The target is an SRPBCC domain-containing protein from Pinibacter, and the sequence used may be one domain of it. Its site combines helices, strands and loops, with aromatic and methionine side chains alongside charged ones.

Target sequence: MERGTIKKSIDVKAPASKVWNVLTQDKFNRIWYAAFMEGSYAVTDWQQGSKVTFLDGDKNGVFGKIVELKPNEKISMRYEGVVENGQETTTSDDAKQWIGATEIYSLSNTNGNTSILVELEGPVKFMEMCTPLWDKALQKIKGLSEE

Starting minibinder, 76 residues: NSFLEKLGFSKEEQEMLRSNKKYYKKKFEESGDEENAAKFSDSDDISEEELEKLLEFMKEHYPLQYRFLMKFLEDR

Backbone model:
Amino acid sequence: MERGTIKKSIDVKAPASKVWNVLTQDKFNRIWYAAFMEGSYAVTDWQQGSKVTFLDGDKNGVFGKIVELKPNEKISMRYEGVVENGQETTTSDDAKQWIGATEIYSLSNTNGNTSILVELEGPVKFMEMCTPLWDKALQKIKGLSEE
Amino acid sequence: NSFLEKLGFSKEEQEMLRSNKKYYKKKFEESGDEENAAKFSDSDDISEEELEKLLEFMKEHYPLQYRFLMKFLEDR
């Protein structure tokens, strides 16, 4: 199996509802997703069972499903393929590596503060490249949440 | 003095490129692409020719990963 993992956490001095808004609202997504690729955004209604697509400004990215969503507590996603120049594929070499990849956000609230745990499992070389970018992204999520 | 040091890549960037060479050489071998597998040495370093071949392969077959690798390398 050629999968890598990322498991990182950050403590945020804000209630879980504020953190949830930063994780799910388009205006905030466009800010902290830039740690990975400038111009990135999500296309989804953030409902359990719904499609979710993450795209950069050239409409390249990944897509999948929200398999579990508990407001202010958890988002769990499973990937199904990639988007290449606006076109979804499940059969390209990239897509084959992404099928079954996961991304999970867990929020725990203690005394009005929130701990965010992010857990990803996906293409090993992609996860290696993204590991330091997640540090930057989590700091941005924290800053936006504590404003 | 490796080729990567002469280009000014950081230690982390150099290891990322060497790791990618090793990974994709293995993928060539596993897919039966013996001609391309043979173009990558078992050396822990990467030559200019090997880097060009690695990037060309990734751009063609793993364009999403290629874009992130190029972003990672440009961050210097």
């Amino acid at each position: 199996m050629e999968r890598g993992t990322i498991k990182k956490s950050i403590d945020v001095k804000a209630p879980a509802s504020k953190v949830w808004n930063v994780l799910t609202q388009d205006k905030f997504n466009r800010i902290w997703y830039a740690a990975f690729m400038e111009g990135s955004y999500a296309v989804t209604d953030w409902q359990q069972g719904s499609k979710v697509t993450f795209l950069d400004g050239d409409k390249n990215g990944v897509f999948g499903k929200i398999v579990e969503l508990k407001p202010n507590e958890k988002i769990s996603m499973r990937y199904e393929g990639v988007v290449e120049n606006g076109q979804e594929t499940t059969t390209s070499d990239d897509a084959k590596q992404w099928i079954g990849a996961t991304e999970i956000y867990s929020l725990s609230n203690t005394n009005g503060n929130t701990s965010i745990l992010v857990e990803l499992e996906g293409p090993v070389k992609f996860m290696e490249m993204c590991t330091p970018l997640w540090d930057k992204a989590l700091q941005k999520i924290k800053g936006l949440s504590e404003e | 003095n490796s080729f990567l040091e002469k280009l000014g890549f950081s230690k982390e960037e150099q290891e990322m490129l060497r790791s990618n060479k090793k990974y994709y050489k293995k993928k060539f071998e596993e897919s039966g692409d013996e001609e391309n597998a043979a173009k990558f040495s078992d050396s822990d370093d990467i030559s200019e020719e090997e880097l060009e071949k690695l990037l060309e392969f990734m751009k063609e077959h793993y364009p999403l990963q290629y874009r992130f690798l190029m972003k990672f390398l440009e961050d210097r």

All structures and binding effects here were computed rather than measured.

At the start, binder helix 2 lay against target V124, K125, E128 and M129, while helix 5 met hydrophobic target residues including M37, V82, W98 and F126. Each design was built on, and compared with, the best so far, called the working design.

With R67K and F68A, the binder was predicted to hold the target more tightly. Both sit in helix 5. R67 had rested against target N60; K67 kept that contact, reached M37 and formed salt bridges with D56 and D58. Binder A68 still touched target F126 and M129 but gave up the ring's contacts with F36 and M37. Charge pairing, reduced crowding or both may have helped. The pair became the working design.

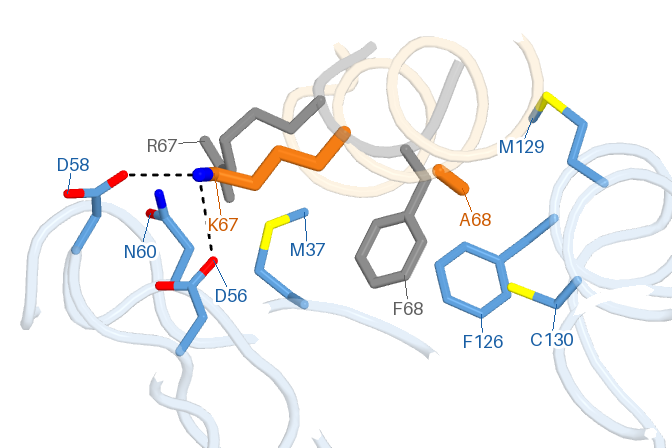
R67K and F68A with target M37, D56, D58, N60, F126 and M129; old side chains are gray, new ones orange and target residues blue. Only one of the repeated predictions is pictured each time, with dashes for its possible hydrogen bonds; the text goes by what most predictions agree on, which may be fewer bonds.

Y23H, L64I and Q65N made predicted binding weaker. In helix 2, H23 traded a hydrogen bond to target Q97 for one to E2 and left V124. In helix 5, I64 lost target N60 and G61 while gaining F126, and the shorter N65 lost hydrogen bonds to target D94, Q97 and the F126 backbone. No single change could be blamed, and none was kept.

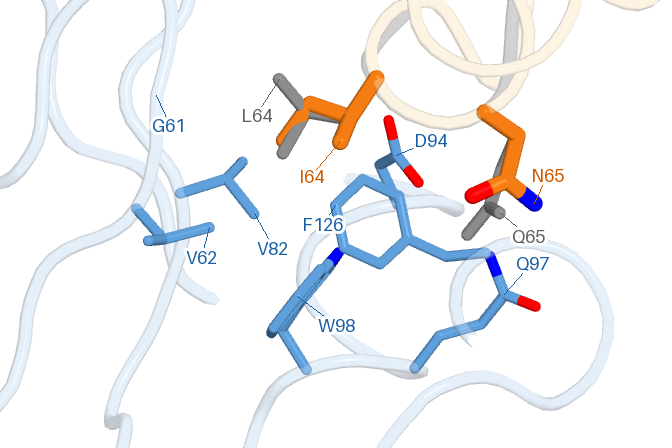
L64I and Q65N with target G61, V82, D94, Q97, W98 and F126.

L64E with F72I was a large predicted regression from the working design. Binder L64 had nestled among target N60, G61, V82, D94 and W98, while F72, further along helix 5, lay on target M129 and P132. The variant could not be placed reliably, so its contacts were unknown. Burying a carboxylate beside valine and tryptophan would plausibly be costly.

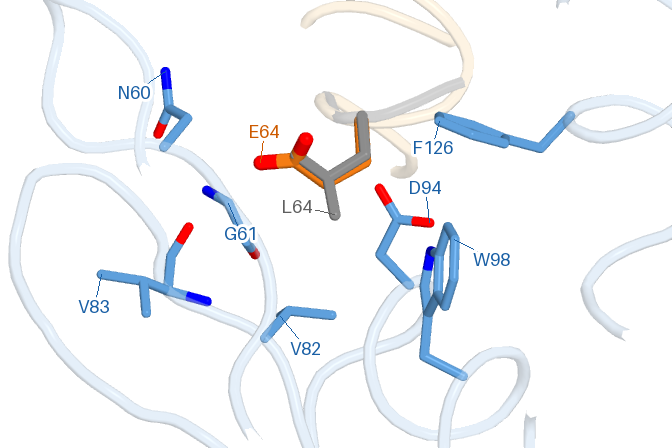
L64E laid onto the working design's pose, with target N60, G61, V82, D94 and W98.

What E13Q did to modelled binding was strengthen it. Neither glutamate nor glutamine at this helix 2 position touched the target consistently, and elsewhere binder K71 lost contact with target F36. The change removed a negative charge, but the contacts did not explain the gain. E13Q joined the working design.

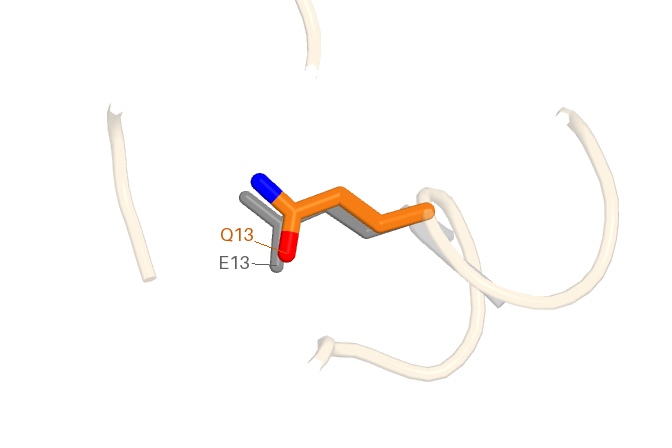
E13Q, with no target residue close enough to draw.

The Y62N and K67R variant's predicted affinity sank far below the working design's. Y62, in the loop before helix 5, had leaned on target D93, D94 and Q97, and binder K67 had paired with target D56 and D58. No dependable pose emerged. Since the starting binder had docked with R67, losing the tyrosine ring was a reasonable suspect, though unproven.

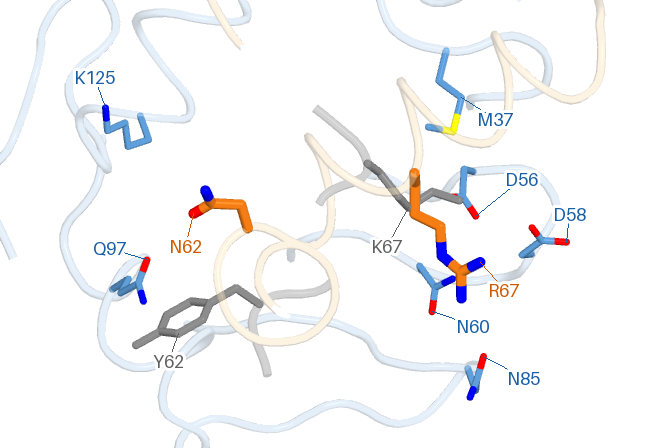
Y62N and K67R with target M37, D56, D58, N60 and Q97.

Next to the working design, the P63I variant was computed to bind worse. At the start of helix 5, proline had touched target E84 and D94. Isoleucine instead met target N60 and made a backbone hydrogen bond to D94; unlike proline, it has an amide hydrogen to donate. These seemingly useful contacts left the decline unexplained, and the variant was set aside.

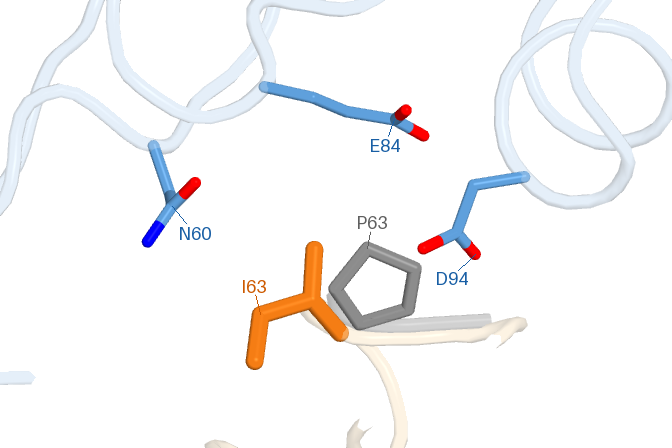
P63I with target N60, E84 and D94.

With N20L and N36F, the binder was expected to hold the target about as tightly as before. In helix 2, L20 settled against target K125, which asparagine had only grazed, while position 36 in helix 3 stayed off the interface. Elsewhere, binder K71 regained target F36, but losses included binder Y23's hydrogen bond to target Q97. Neither change was kept.

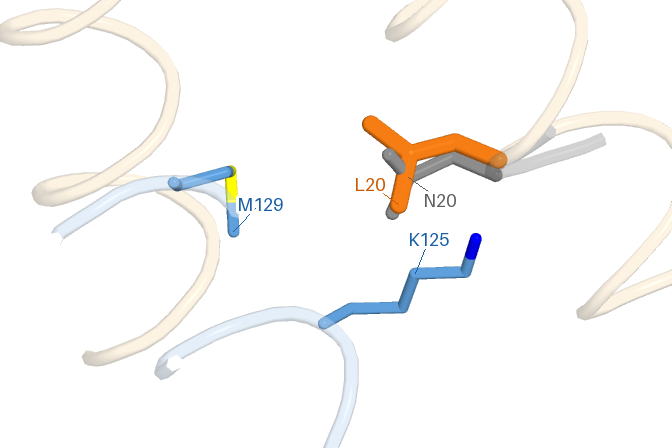
N20L with target K125 and M129.

L64D, K67L and F72L made computed binding far weaker, leaving no trustworthy pose. They put a charge where leucine had met target V82 and W98, removed the partner of target D56 and D58, and took away the ring on target M129 and P132. Any could have contributed, although an acid at binder position 64 had again accompanied a large loss.

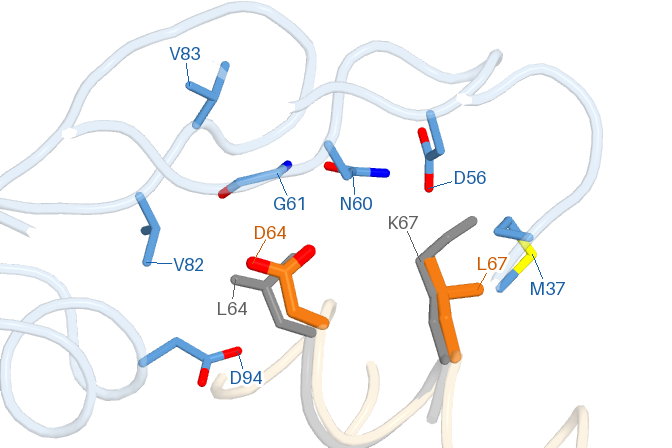
L64D and K67L laid onto the working design's pose, with target M37, D56, N60, V82 and D94.

F9Y, K27L and P63I together were a predicted improvement on the working design. Y9, in a loop, had no lasting target contact, and L27 in helix 2 only brushed target M1 and Q97. Binder I63 again met target N60 and bonded through its backbone to D94. Because P63I alone had fared worse, one or both companions presumably made the difference, though the contacts did not show how. All three were carried forward.

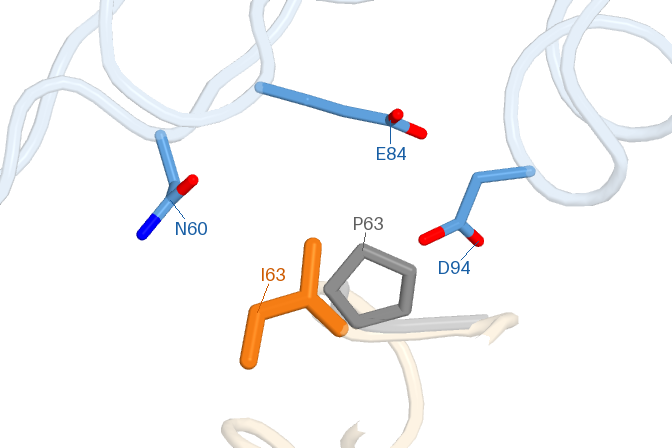
P63I beside target N60, E84 and D94.

What F57I did to predicted binding was leave it essentially as it was. Neither side chain at this helix 4 position engaged the target steadily. Binder Y23 lost its hydrogen bond to target Q97, and binder Y62 its contact with target D94, at no evident cost. F57 stayed.

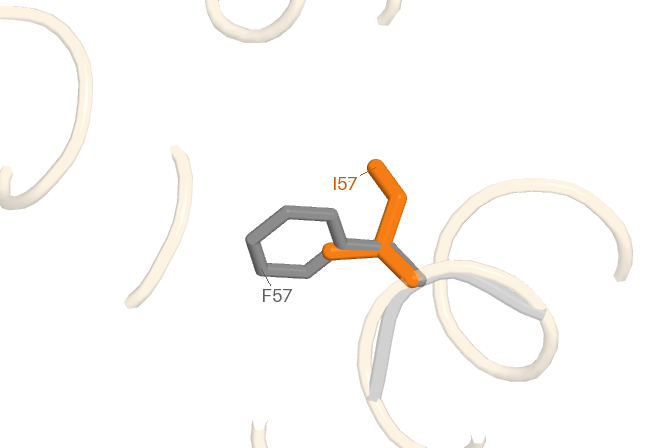
F57I, with no target residue near enough to show.

The L64A variant's computed affinity fell far below the working design's. Alanine kept the backbone hydrogen bond to target D94 and touched W98 and F126, but no longer packed against N60, G61, V82 or D94. Binder Q65 also lost its bond to the target F126 backbone. As a lone change, this was the clearest sign that leucine's bulk mattered, probably because it filled a pocket that a methyl group could not.

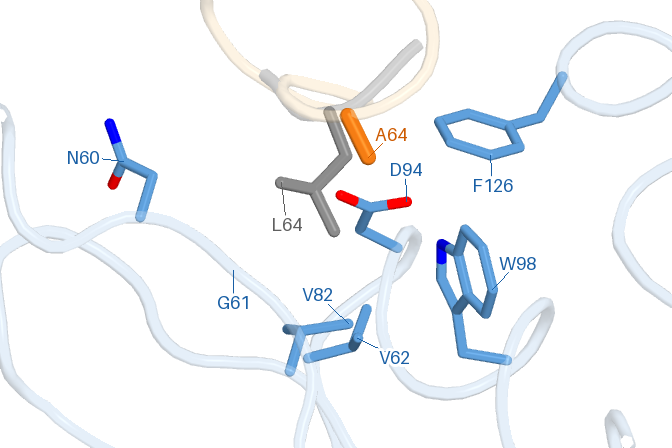
L64A with target N60, G61, V82, D94, W98 and F126.

Next to the working design, the S43E, F57Y and Q65A variant was modelled to bind about equally well. Loop residue E43 made no steady contact, and Y57 only skimmed target D93. Binder A65 gave up hydrogen bonds to target Q97 and the F126 backbone. New packing of binder H61 on target D93 and binder L64 on target F126 may have compensated. The working design was unchanged.

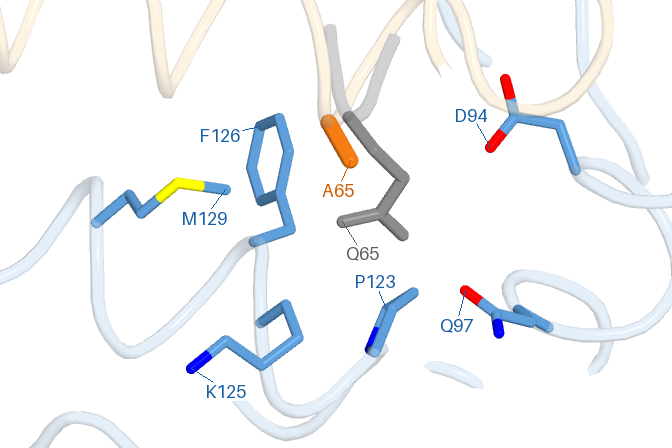
Q65A with target D94, Q97, F126 and M129.

With S19E, the binder was predicted to hold the target more loosely. The helix 2 serine had hydrogen-bonded to target K125, and glutamate made this a salt bridge. Surface salt bridges often barely repay the cost of shedding water, and nearby target E128 may have repelled the new charge. S19 stayed.

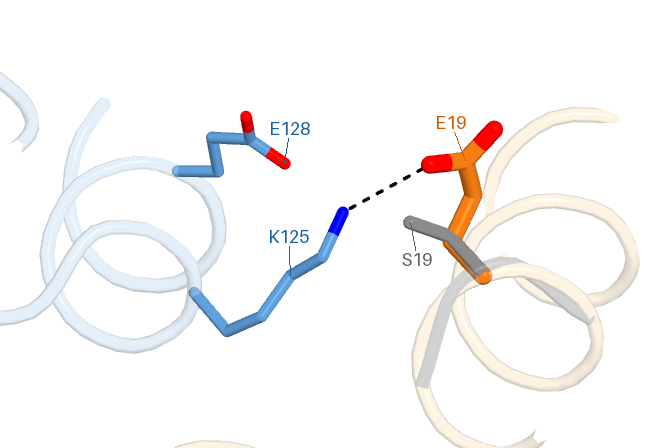
S19E with target K125 and E128.

Y62N, I63V and L64R made modelled binding far weaker. N62 scarcely reached target D94 and Q97, where tyrosine had packed, and V63 kept target N60. R64 lay against target G61, V62 and F126, having left V82 and W98. Binder positions 63 and 64 both lost their backbone hydrogen bonds to target D94. The whole segment appeared to have loosened, with each change's share unknown.

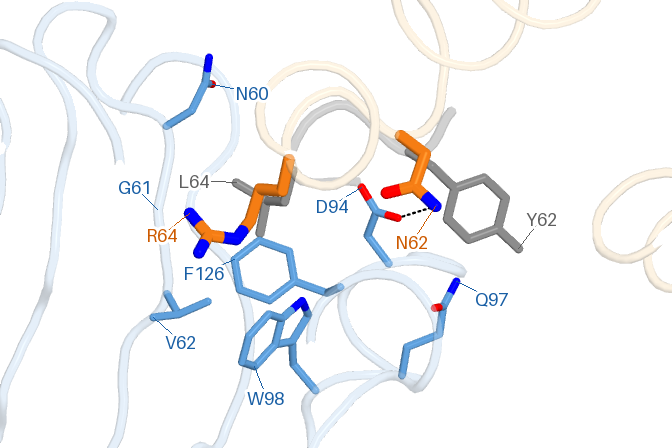
Y62N and L64R with target G61, V62, D94, Q97, W98 and F126.

Q65A alone amounted to no real predicted change from the working design. The hydrogen bonds to target Q97 and the F126 backbone disappeared again, and binder L64 again picked up target F126. Those bonds were perhaps worth little more than bonds to water, or the new packing offset them. Q65 stayed.

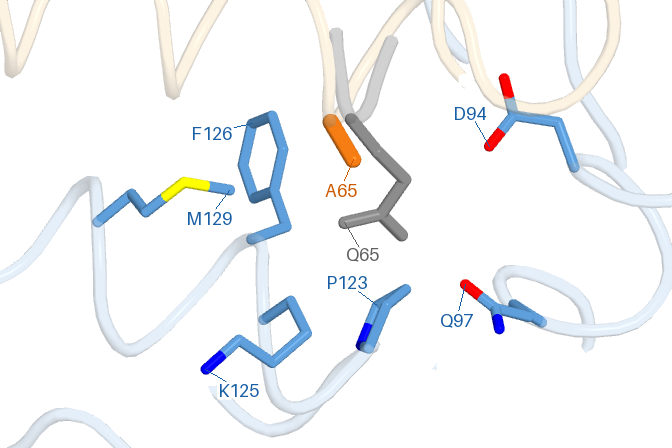
Q65A beside target Q97, K125, F126 and M129.

What N20H, Q65L and K67E did to computed binding was weaken it. H20 rested on target K125 and M129, and L65 touched target K125 and F126 without glutamine's hydrogen bonds. E67 hydrogen-bonded to target N60 but put a negative charge beside D56 and D58, where lysine had formed salt bridges. Repulsion was the likeliest cause, though it was not tested alone.

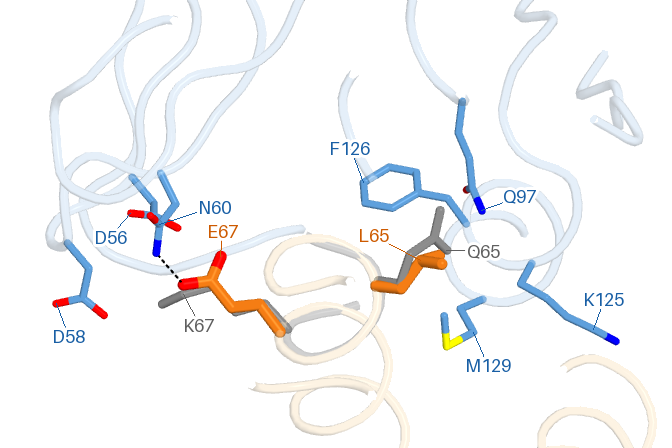
Q65L and K67E with target D56, D58, N60, Q97, K125 and F126.

The best design overall carried F9Y, E13Q, K27L, P63I, R67K and F68A. It was predicted to bind far better than the start, with a confidently modelled interface.

Final sequence: NSFLEKLGYSKEQQEMLRSNKKYYKKLFEESGDEENAAKFSDSDDISEEELEKLLEFMKEHYILQYKALMKFLEDR

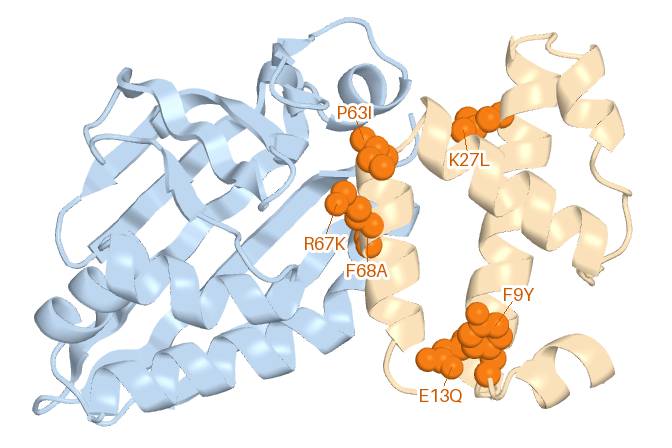
The final complex, with the target pale blue, the binder pale orange and side chains that differ from the start as orange spheres.

Against this target, the predictions favored an interface carried by binder helix 5 and the loop before it. They preferred leucine at 64, against target V82 and W98: alanine alone cost heavily, as did every design with a charge there. They also favored lysine at 67, facing target D56 and D58, together with a small alanine at 68, and tyrosine at 62 over target D93, D94 and Q97, although these preferences came from combined changes. Binder M16, L69 and F72 supplied hydrophobic cover for target M129, while binder D75 paired with target K136. In helix 2, a neutral serine at 19 suited target K125 better than glutamate did.

Binder position 65 tolerated alanine, and isoleucine at 63 was favored only alongside F9Y and K27L. The predictions argued against shrinking or charging binder L64, placing acids at 19 or 67 and, less certainly, removing the rings at 62 and 72.